# Side-chain changes in a nanobody against a phosphocarrier protein

The target was a phosphocarrier protein from Bacillaceae.

Target sequence: MSFVKETVSRVTMTQPNIQSFIWMVHQYEADVFIHKNERKINGKSLLGLVAAFINSGDPITIITTGTDERELLEAVSAFFMGKTPSV

Starting nanobody, numbered sequentially rather than by an antibody scheme: QVQLVESGGGLVQAGDSLRLSCAASGRDISNYLLGWFRQAPGKERERVASIGFGNRSTDYADSVKGRFTISRDNAKRTLYLQMNTLKPEDTAVYYCAAISLEGDLYWGQGTQVTVSS

Computed backbone of the complex, before any changes:
């Protein structure tokens, strides 16, 4: 079972906010993937996120799967809406 | 493959300073994200500070900003936390953490910091 949300990123992923994102998602048991164009990006992979070049204005699909998938989807969605991750 | 060992904890008075160290072995961690977490009795583990590659891209919990400084020495494979102006609320077990490029998360065993009033 998984949760899916289509959205448009309001942030450009740079080293500082990739670092914040990675620490946030690793607080959750669920997996997260971000689809950009035809690419599937592992949201728990530092290298994957650096290589993704997600820019403000990019359409993305967020997919979470696991025990706390709803909570993780909400956290990741808030991040791409420009909100500061909670620690 | 990566082992993290914290040191430098202890019992101190409010207002004192401590410096925590975290030694890494097994692999070169120069391209890992590193961080300090803490867990007080009866509370969930919380992030204290994190640092990206080199001594750049630092981030701090609001409760420690201005008092704590995270740093790393990649040549010595060591992560540091300088804790100044310690408060009783800083009492916790402090853990060192590392995340690889592939997203693998490693934890140390922790070091106890106790701040008496």

All structures and binding effects were computed, not measured, and may be mistaken.

## A98T

The change A98T, in the binder's CDR3, improved predicted binding. The starting nanobody could not be placed reliably on the target, whereas this variant adopted a defined position, with T98 just grazing target W23. So slight a contact hardly explained the gain, although the β-branched threonine may have steadied the base of the loop. The variant became the parent, the design on which further changes were made and against which they were judged.

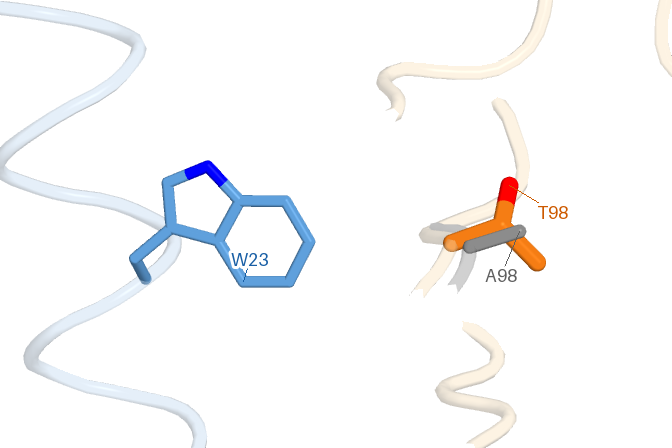
A98T beside target W23, with the old side chain in gray, the new one in orange and the target in blue. In every panel, a dashed line is a polar contact in that particular model; the text follows the consensus of the predictions, so the two can differ.

## L34M+I51E

Combining L34M in CDR1 with I51E in CDR2 greatly reduced predicted binding. In the parent, L34 had only brushed target W23, and I51 had only brushed target Q19. The variant had no dependable placement, and those marginal contacts did not reveal why. Both changes were discarded.

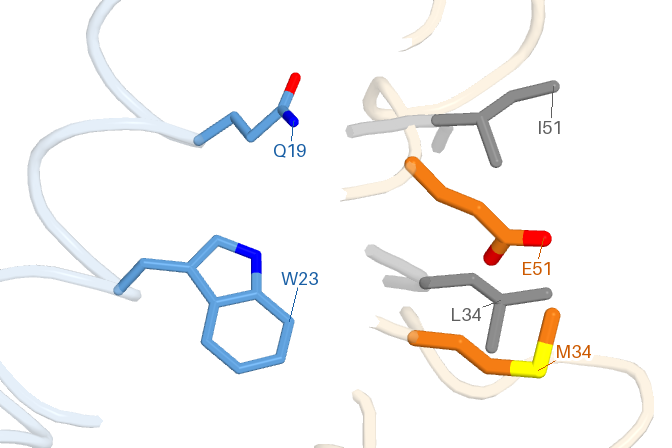
L34M+I51E, with target Q19 and W23.

## L33Q

L33Q, in CDR1, was strongly disfavored by the calculation. The leucine had rested against target Q19 and W23, which lay one helical turn apart, and with glutamine the arrangement of the complex became uncertain. Glutamine is similar in size but ends in a polar amide, probably a poor substitute for hydrocarbon beside a tryptophan ring. L33 was retained.

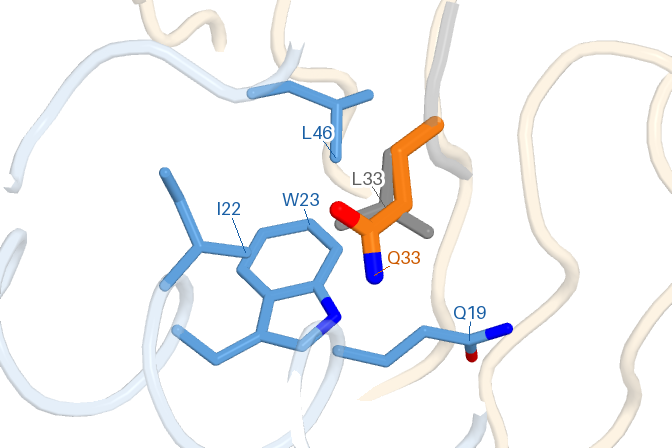
L33Q superimposed on the parent's pose, with target Q19, I22, W23 and L46.

## L33V+F53W

The L33V+F53W variant was a much poorer predicted binder. Binder L33 had lain against target Q19 and W23, and F53, in CDR2, against target L46; no reliable complex remained after the changes. Valine may have been too short for the first site, or tryptophan too bulky for the second, but the effects could not be separated. Neither change was kept.

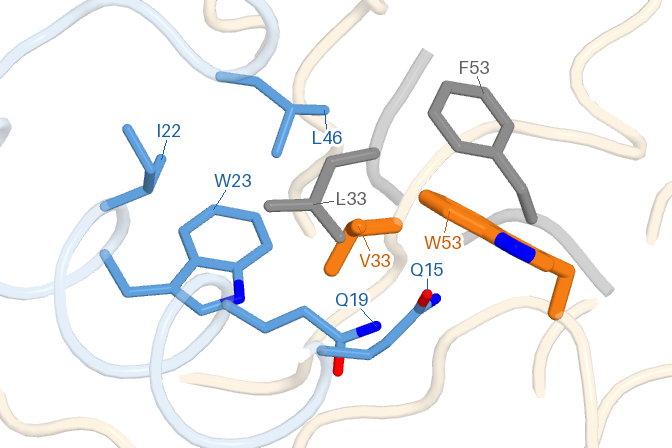
L33V+F53W, with target Q15, Q19, I22, W23 and L46.

## G35Y+S57Y

With G35Y in CDR1 and S57Y in CDR2, the modelled interaction got much weaker. G35 had been just within reach of target W23, while S57 had contacted target Q15 and made a backbone hydrogen bond to target Q19. The variant lacked a settled position, perhaps because one or both tyrosines crowded places previously filled by very small residues. The parent stayed as it was.

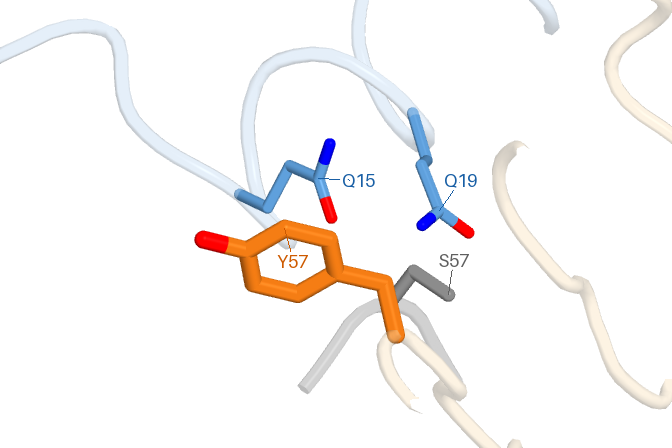
S57Y overlaid on the parent's pose, near target Q15 and Q19.

## I51E

I51E alone was predicted to weaken binding greatly. The isoleucine's light contact with target Q19 gave way to an ill-defined complex, so this change was damaging in this parent even without L34M. The lost contact seemed too small to be the cause. This position often faces the core of a nanobody, and a charge may have unsettled CDR2 as the loop was then composed. The change was not adopted.

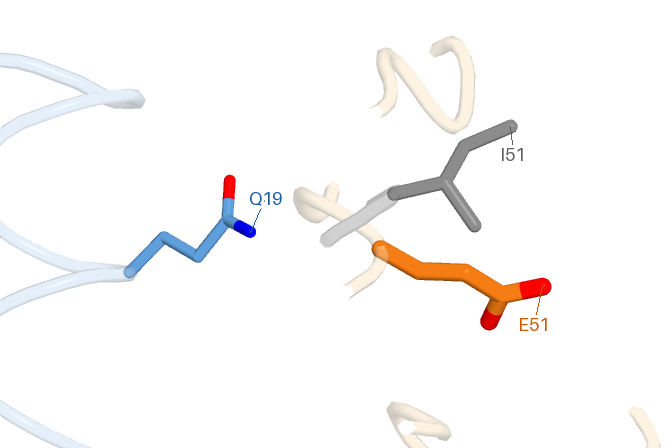
I51E beside target Q19.

## R56G+L105V

Predicted binding was reduced by R56G+L105V. R56, in CDR2, had made no persistent contact with the target, whereas L105, in CDR3, had leaned on target H26. The variant's position was uncertain. Shortening the leucine may have cost that contact, but an effect of glycine on CDR2 could not be excluded. The pair was set aside.

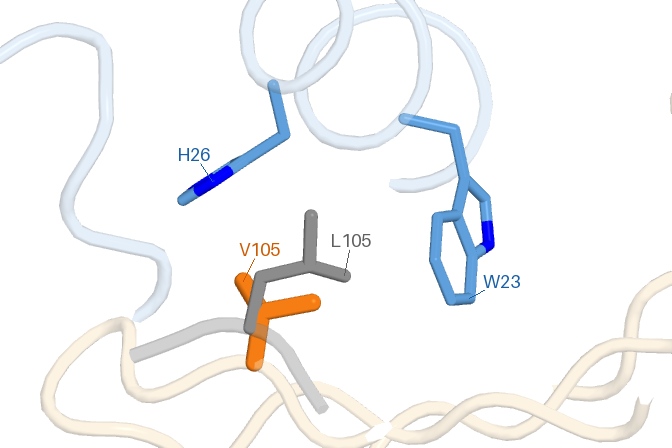
L105V, with target W23 and H26.

## L101F

The calculation disfavored L101F, in CDR3. L101 had made a backbone hydrogen bond to target S45, and had both nestled against target L46 and L47 and bonded to them backbone to backbone. With phenylalanine, no trustworthy arrangement emerged. Backbone hydrogen bonds demand precise spacing, which the larger, flat ring may have disturbed despite being hydrophobic. Leucine was kept.

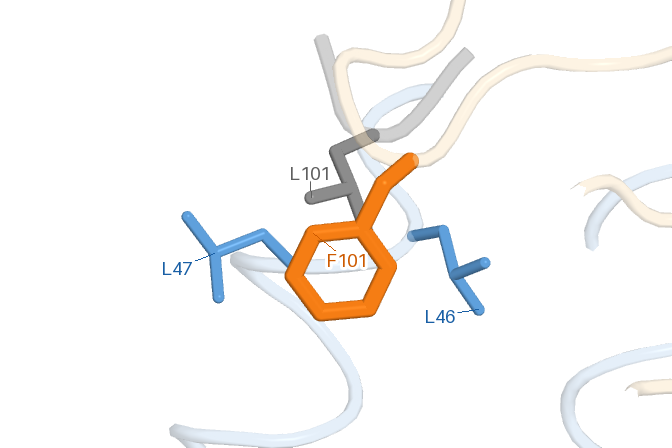
L101F next to target L46 and L47.

## S50M

S50M, in CDR2, sharply reduced predicted binding. The serine had formed hydrogen bonds to target Q19 and W23, and the methionine variant found no clear position. Methionine is longer and lacks a hydroxyl, so it probably removed those bonds while crowding the site. S50 remained in the parent.

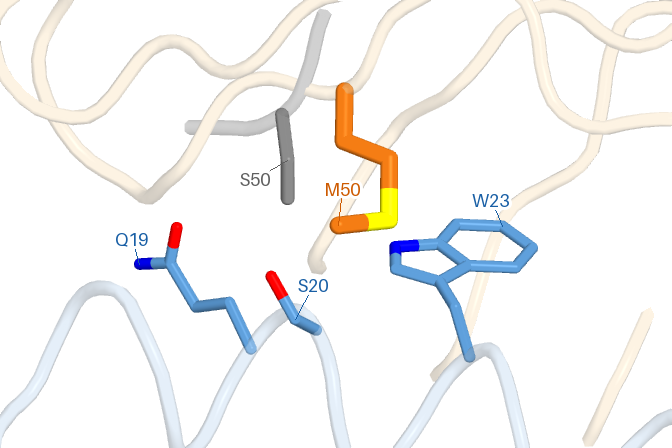
S50M, with target Q19, S20 and W23.

## L105E

L105E produced a far poorer predicted binder. The leucine had lain against target H26, but the glutamate variant could not be positioned with confidence. Glutamate can pair with a protonated histidine, yet histidine is mostly uncharged at neutral pH. The result suggested that nonpolar surface served this parent better at position 105, and the change was dropped.

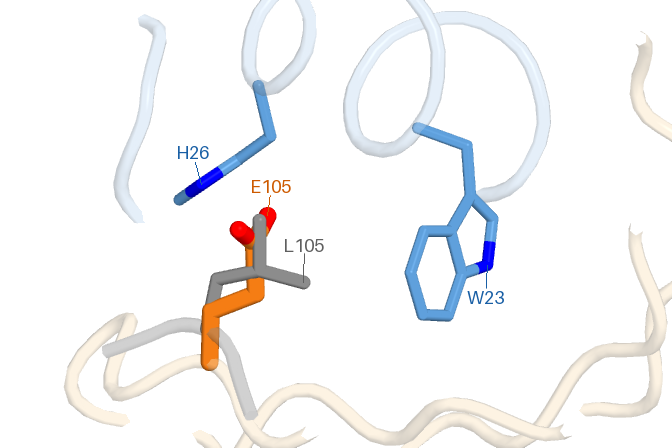
L105E near target W23 and H26.

## Y32H+G52F

Y32H+G52F was predicted to strengthen binding. Position 32, in CDR1, made no lasting target contact as either tyrosine or histidine. In CDR2, G52 had scarcely reached target Q19, whereas F52 lay against target Q15, I18, Q19, L46 and V50. Binder I51 also gained a backbone hydrogen bond to target Q19, and binder N55 a hydrogen bond to target Q15.

The phenyl ring appeared to cover a hydrophobic patch that glycine could not reach. That made G52F the likelier source of the gain, although it was not tested alone. Both changes entered the new parent.

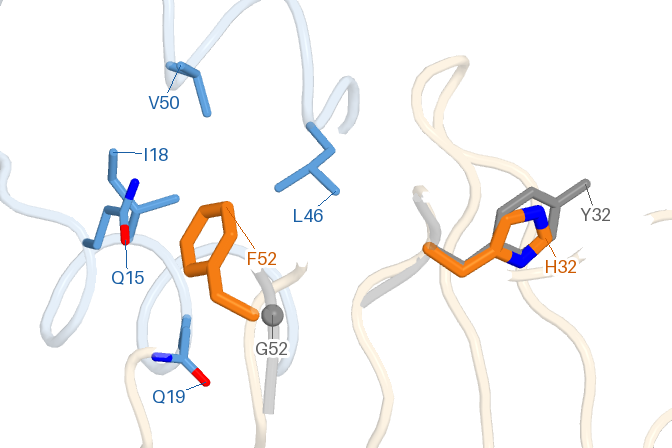
Y32H+G52F, with target Q15, I18, Q19, L46 and V50.

## S50R

The modelled interaction got far weaker with S50R. In the new parent, S50 had sat snugly against target Q19 and hydrogen-bonded to both it and W23; arginine left the complex unresolved. Although arginine can donate hydrogen bonds, it does so from the end of a long, charged chain. Together with S50M, this suggested a site with room only for a short side chain. The serine was retained.

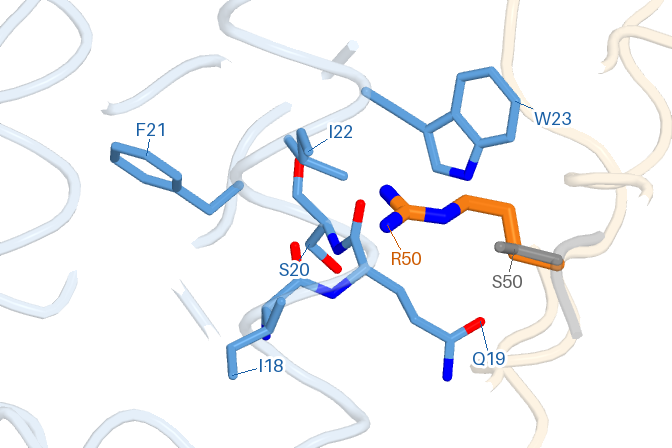
S50R superimposed on the parent's pose, alongside target I18 through W23.

## G35L+I51E

G35L+I51E was heavily disfavored by the calculation. G35 had skimmed target W23, and I51 had made a backbone hydrogen bond to target Q19, but the variant had no reliable placement. Leucine may have crowded the tryptophan, as tyrosine might have earlier. Each enlargement of G35 had come with another change, however, so this reading remained tentative. Neither change was carried forward.

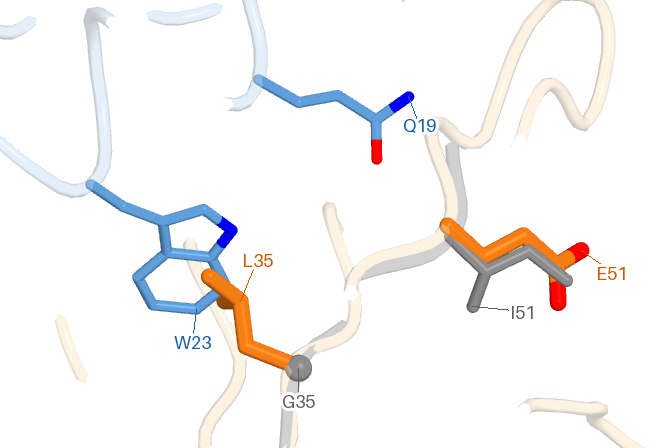
G35L+I51E overlaid on the parent's pose, with target Q19 and W23.

## N55G

N55G, in CDR2, gave a better predicted binder. The asparagine had hydrogen-bonded to target Q15, while the glycine made no consistent target contact, so the contacts did not explain the improvement. Glycine permits backbone angles that strain most residues and may have let the loop turn more comfortably. This variant became the parent.

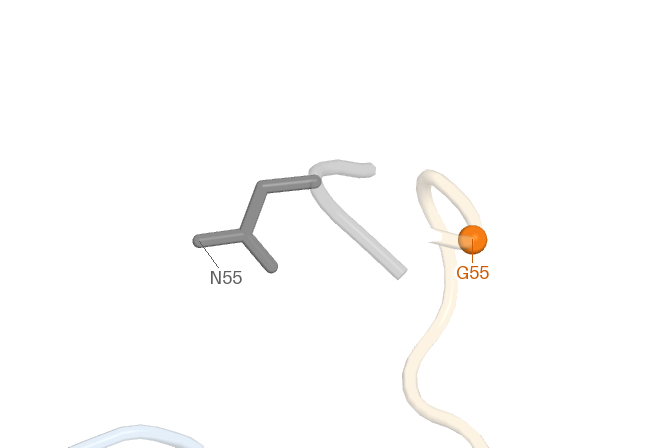
N55G, with the previous binder superimposed on the new pose and no target residue close enough to be drawn.

## S57R+A97V

Predicted binding was greatly reduced by S57R+A97V. S57 had contacted target Q15 and hydrogen-bonded to target Q19 through both backbone and side chain. A97, at the start of CDR3, had rested against target W23. Both changes enlarged small residues in close contact with the target, and either could have caused the loss of a defined complex. The parent was kept.

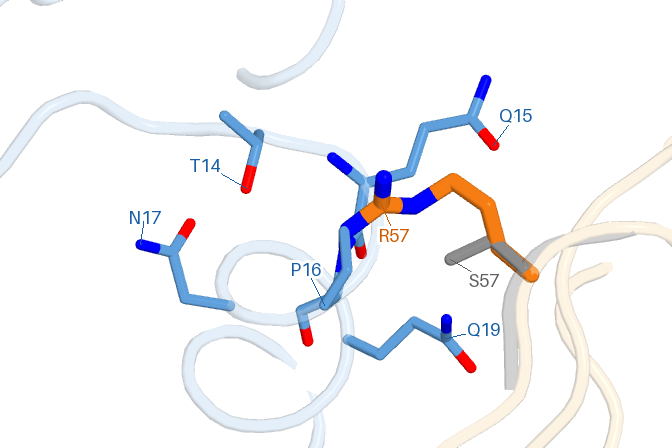
S57R placed on the parent's pose, with target T14, Q15, P16, N17 and Q19.

## I51E+R56G

The calculation favored I51E+R56G. E51 preserved the backbone hydrogen bond to target Q19, an interaction that does not require a particular side chain. G56 lightly touched target Q15, whereas R56 had made no sustained target contact. Next to it, binder S57 exchanged its packing against target Q15 for a backbone hydrogen bond to that residue and came to rest against target P16.

Each change had previously appeared only in poorer predicted binders. Here they occurred together, in a loop already carrying F52 and G55, and the added flexibility may have let CDR2 accommodate the glutamate and settle differently against the helix. Their separate contributions were unknown, but the response to I51E evidently depended on the surrounding sequence. Both were carried forward.

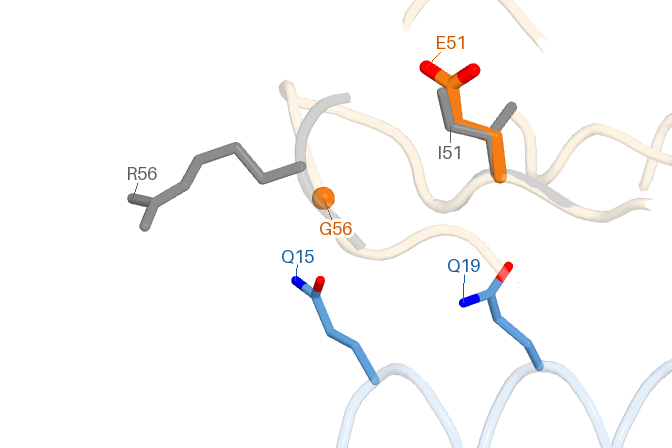
I51E+R56G, with target Q15 and Q19.

## E51F+I99V

E51F+I99V was predicted to weaken binding severely. E51 had supplied a backbone hydrogen bond to target Q19, and I99, in CDR3, had fitted against target I22, W23 and H26. The variant's position was poorly defined. Valine, one carbon smaller, may have left a gap at that patch, or phenylalanine may have distorted CDR2. Both changes were rejected.

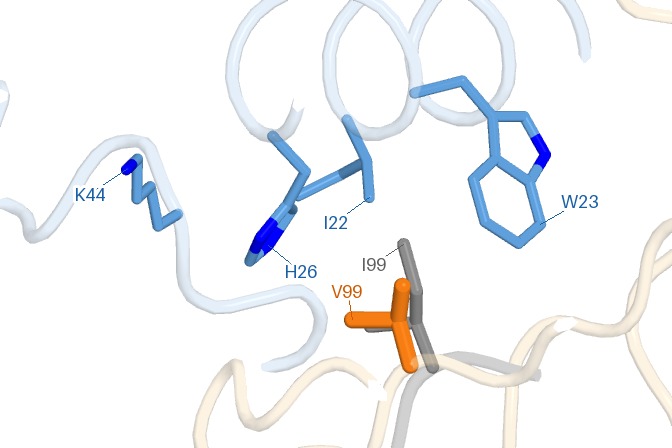
I99V, with target I22, W23, H26 and K44.

## The resulting design

The best design overall carried Y32H+I51E+G52F+N55G+R56G+A98T. It was a far better predicted binder than the starting nanobody, although its interface was modelled with only moderate confidence.

Final sequence: QVQLVESGGGLVQAGDSLRLSCAASGRDISNHLLGWFRQAPGKERERVASEFFGGGSTDYADSVKGRFTISRDNAKRTLYLQMNTLKPEDTAVYYCATISLEGDLYWGQGTQVTVSS

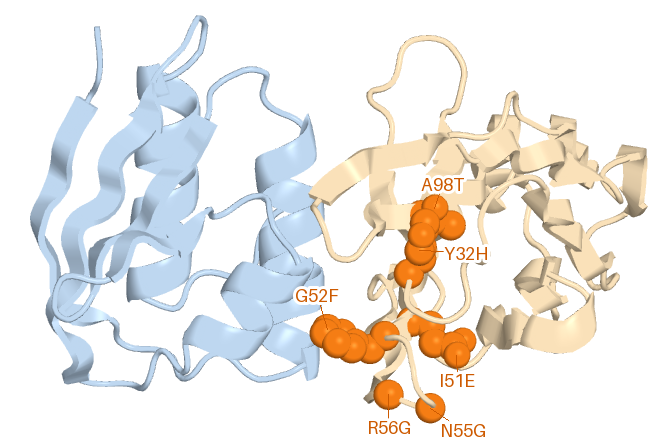
The whole final complex, with the target in pale blue, the binder in pale orange and the side chains that differ from the start as orange spheres.

## What the target wants from a binder

The predictions favored nonpolar cover around target W23, supplied by binder L33, A97 and I99 together with framework F37. Framework R47 also lay against that ring and hydrogen-bonded to the backbone of target V87. Another hydrophobic patch, formed by target I18, L46 and V50, suited an aromatic ring at binder position 52. Binder F53 and L101 added contact with target L46, and leucine was preferred to phenylalanine at 101, where the backbones of the two proteins paired.

Polar recognition centered on target Q19 and Q15. The favored design used short, hydroxyl-bearing side chains at binder positions 50 and 57, backbone hydrogen bonds from positions 51 and 57, and glycines at 55 and 56.

The calculations argued against long side chains at binder position 50, glutamine at 33 and glutamate at 105. Less certainly, because the changes were paired, they disfavored added bulk at 35, 51, 53, 57 or 97 and shortening at 33, 99 or 105. Glutamate at 51 was favored only in a loop that also carried F52, G55 and G56.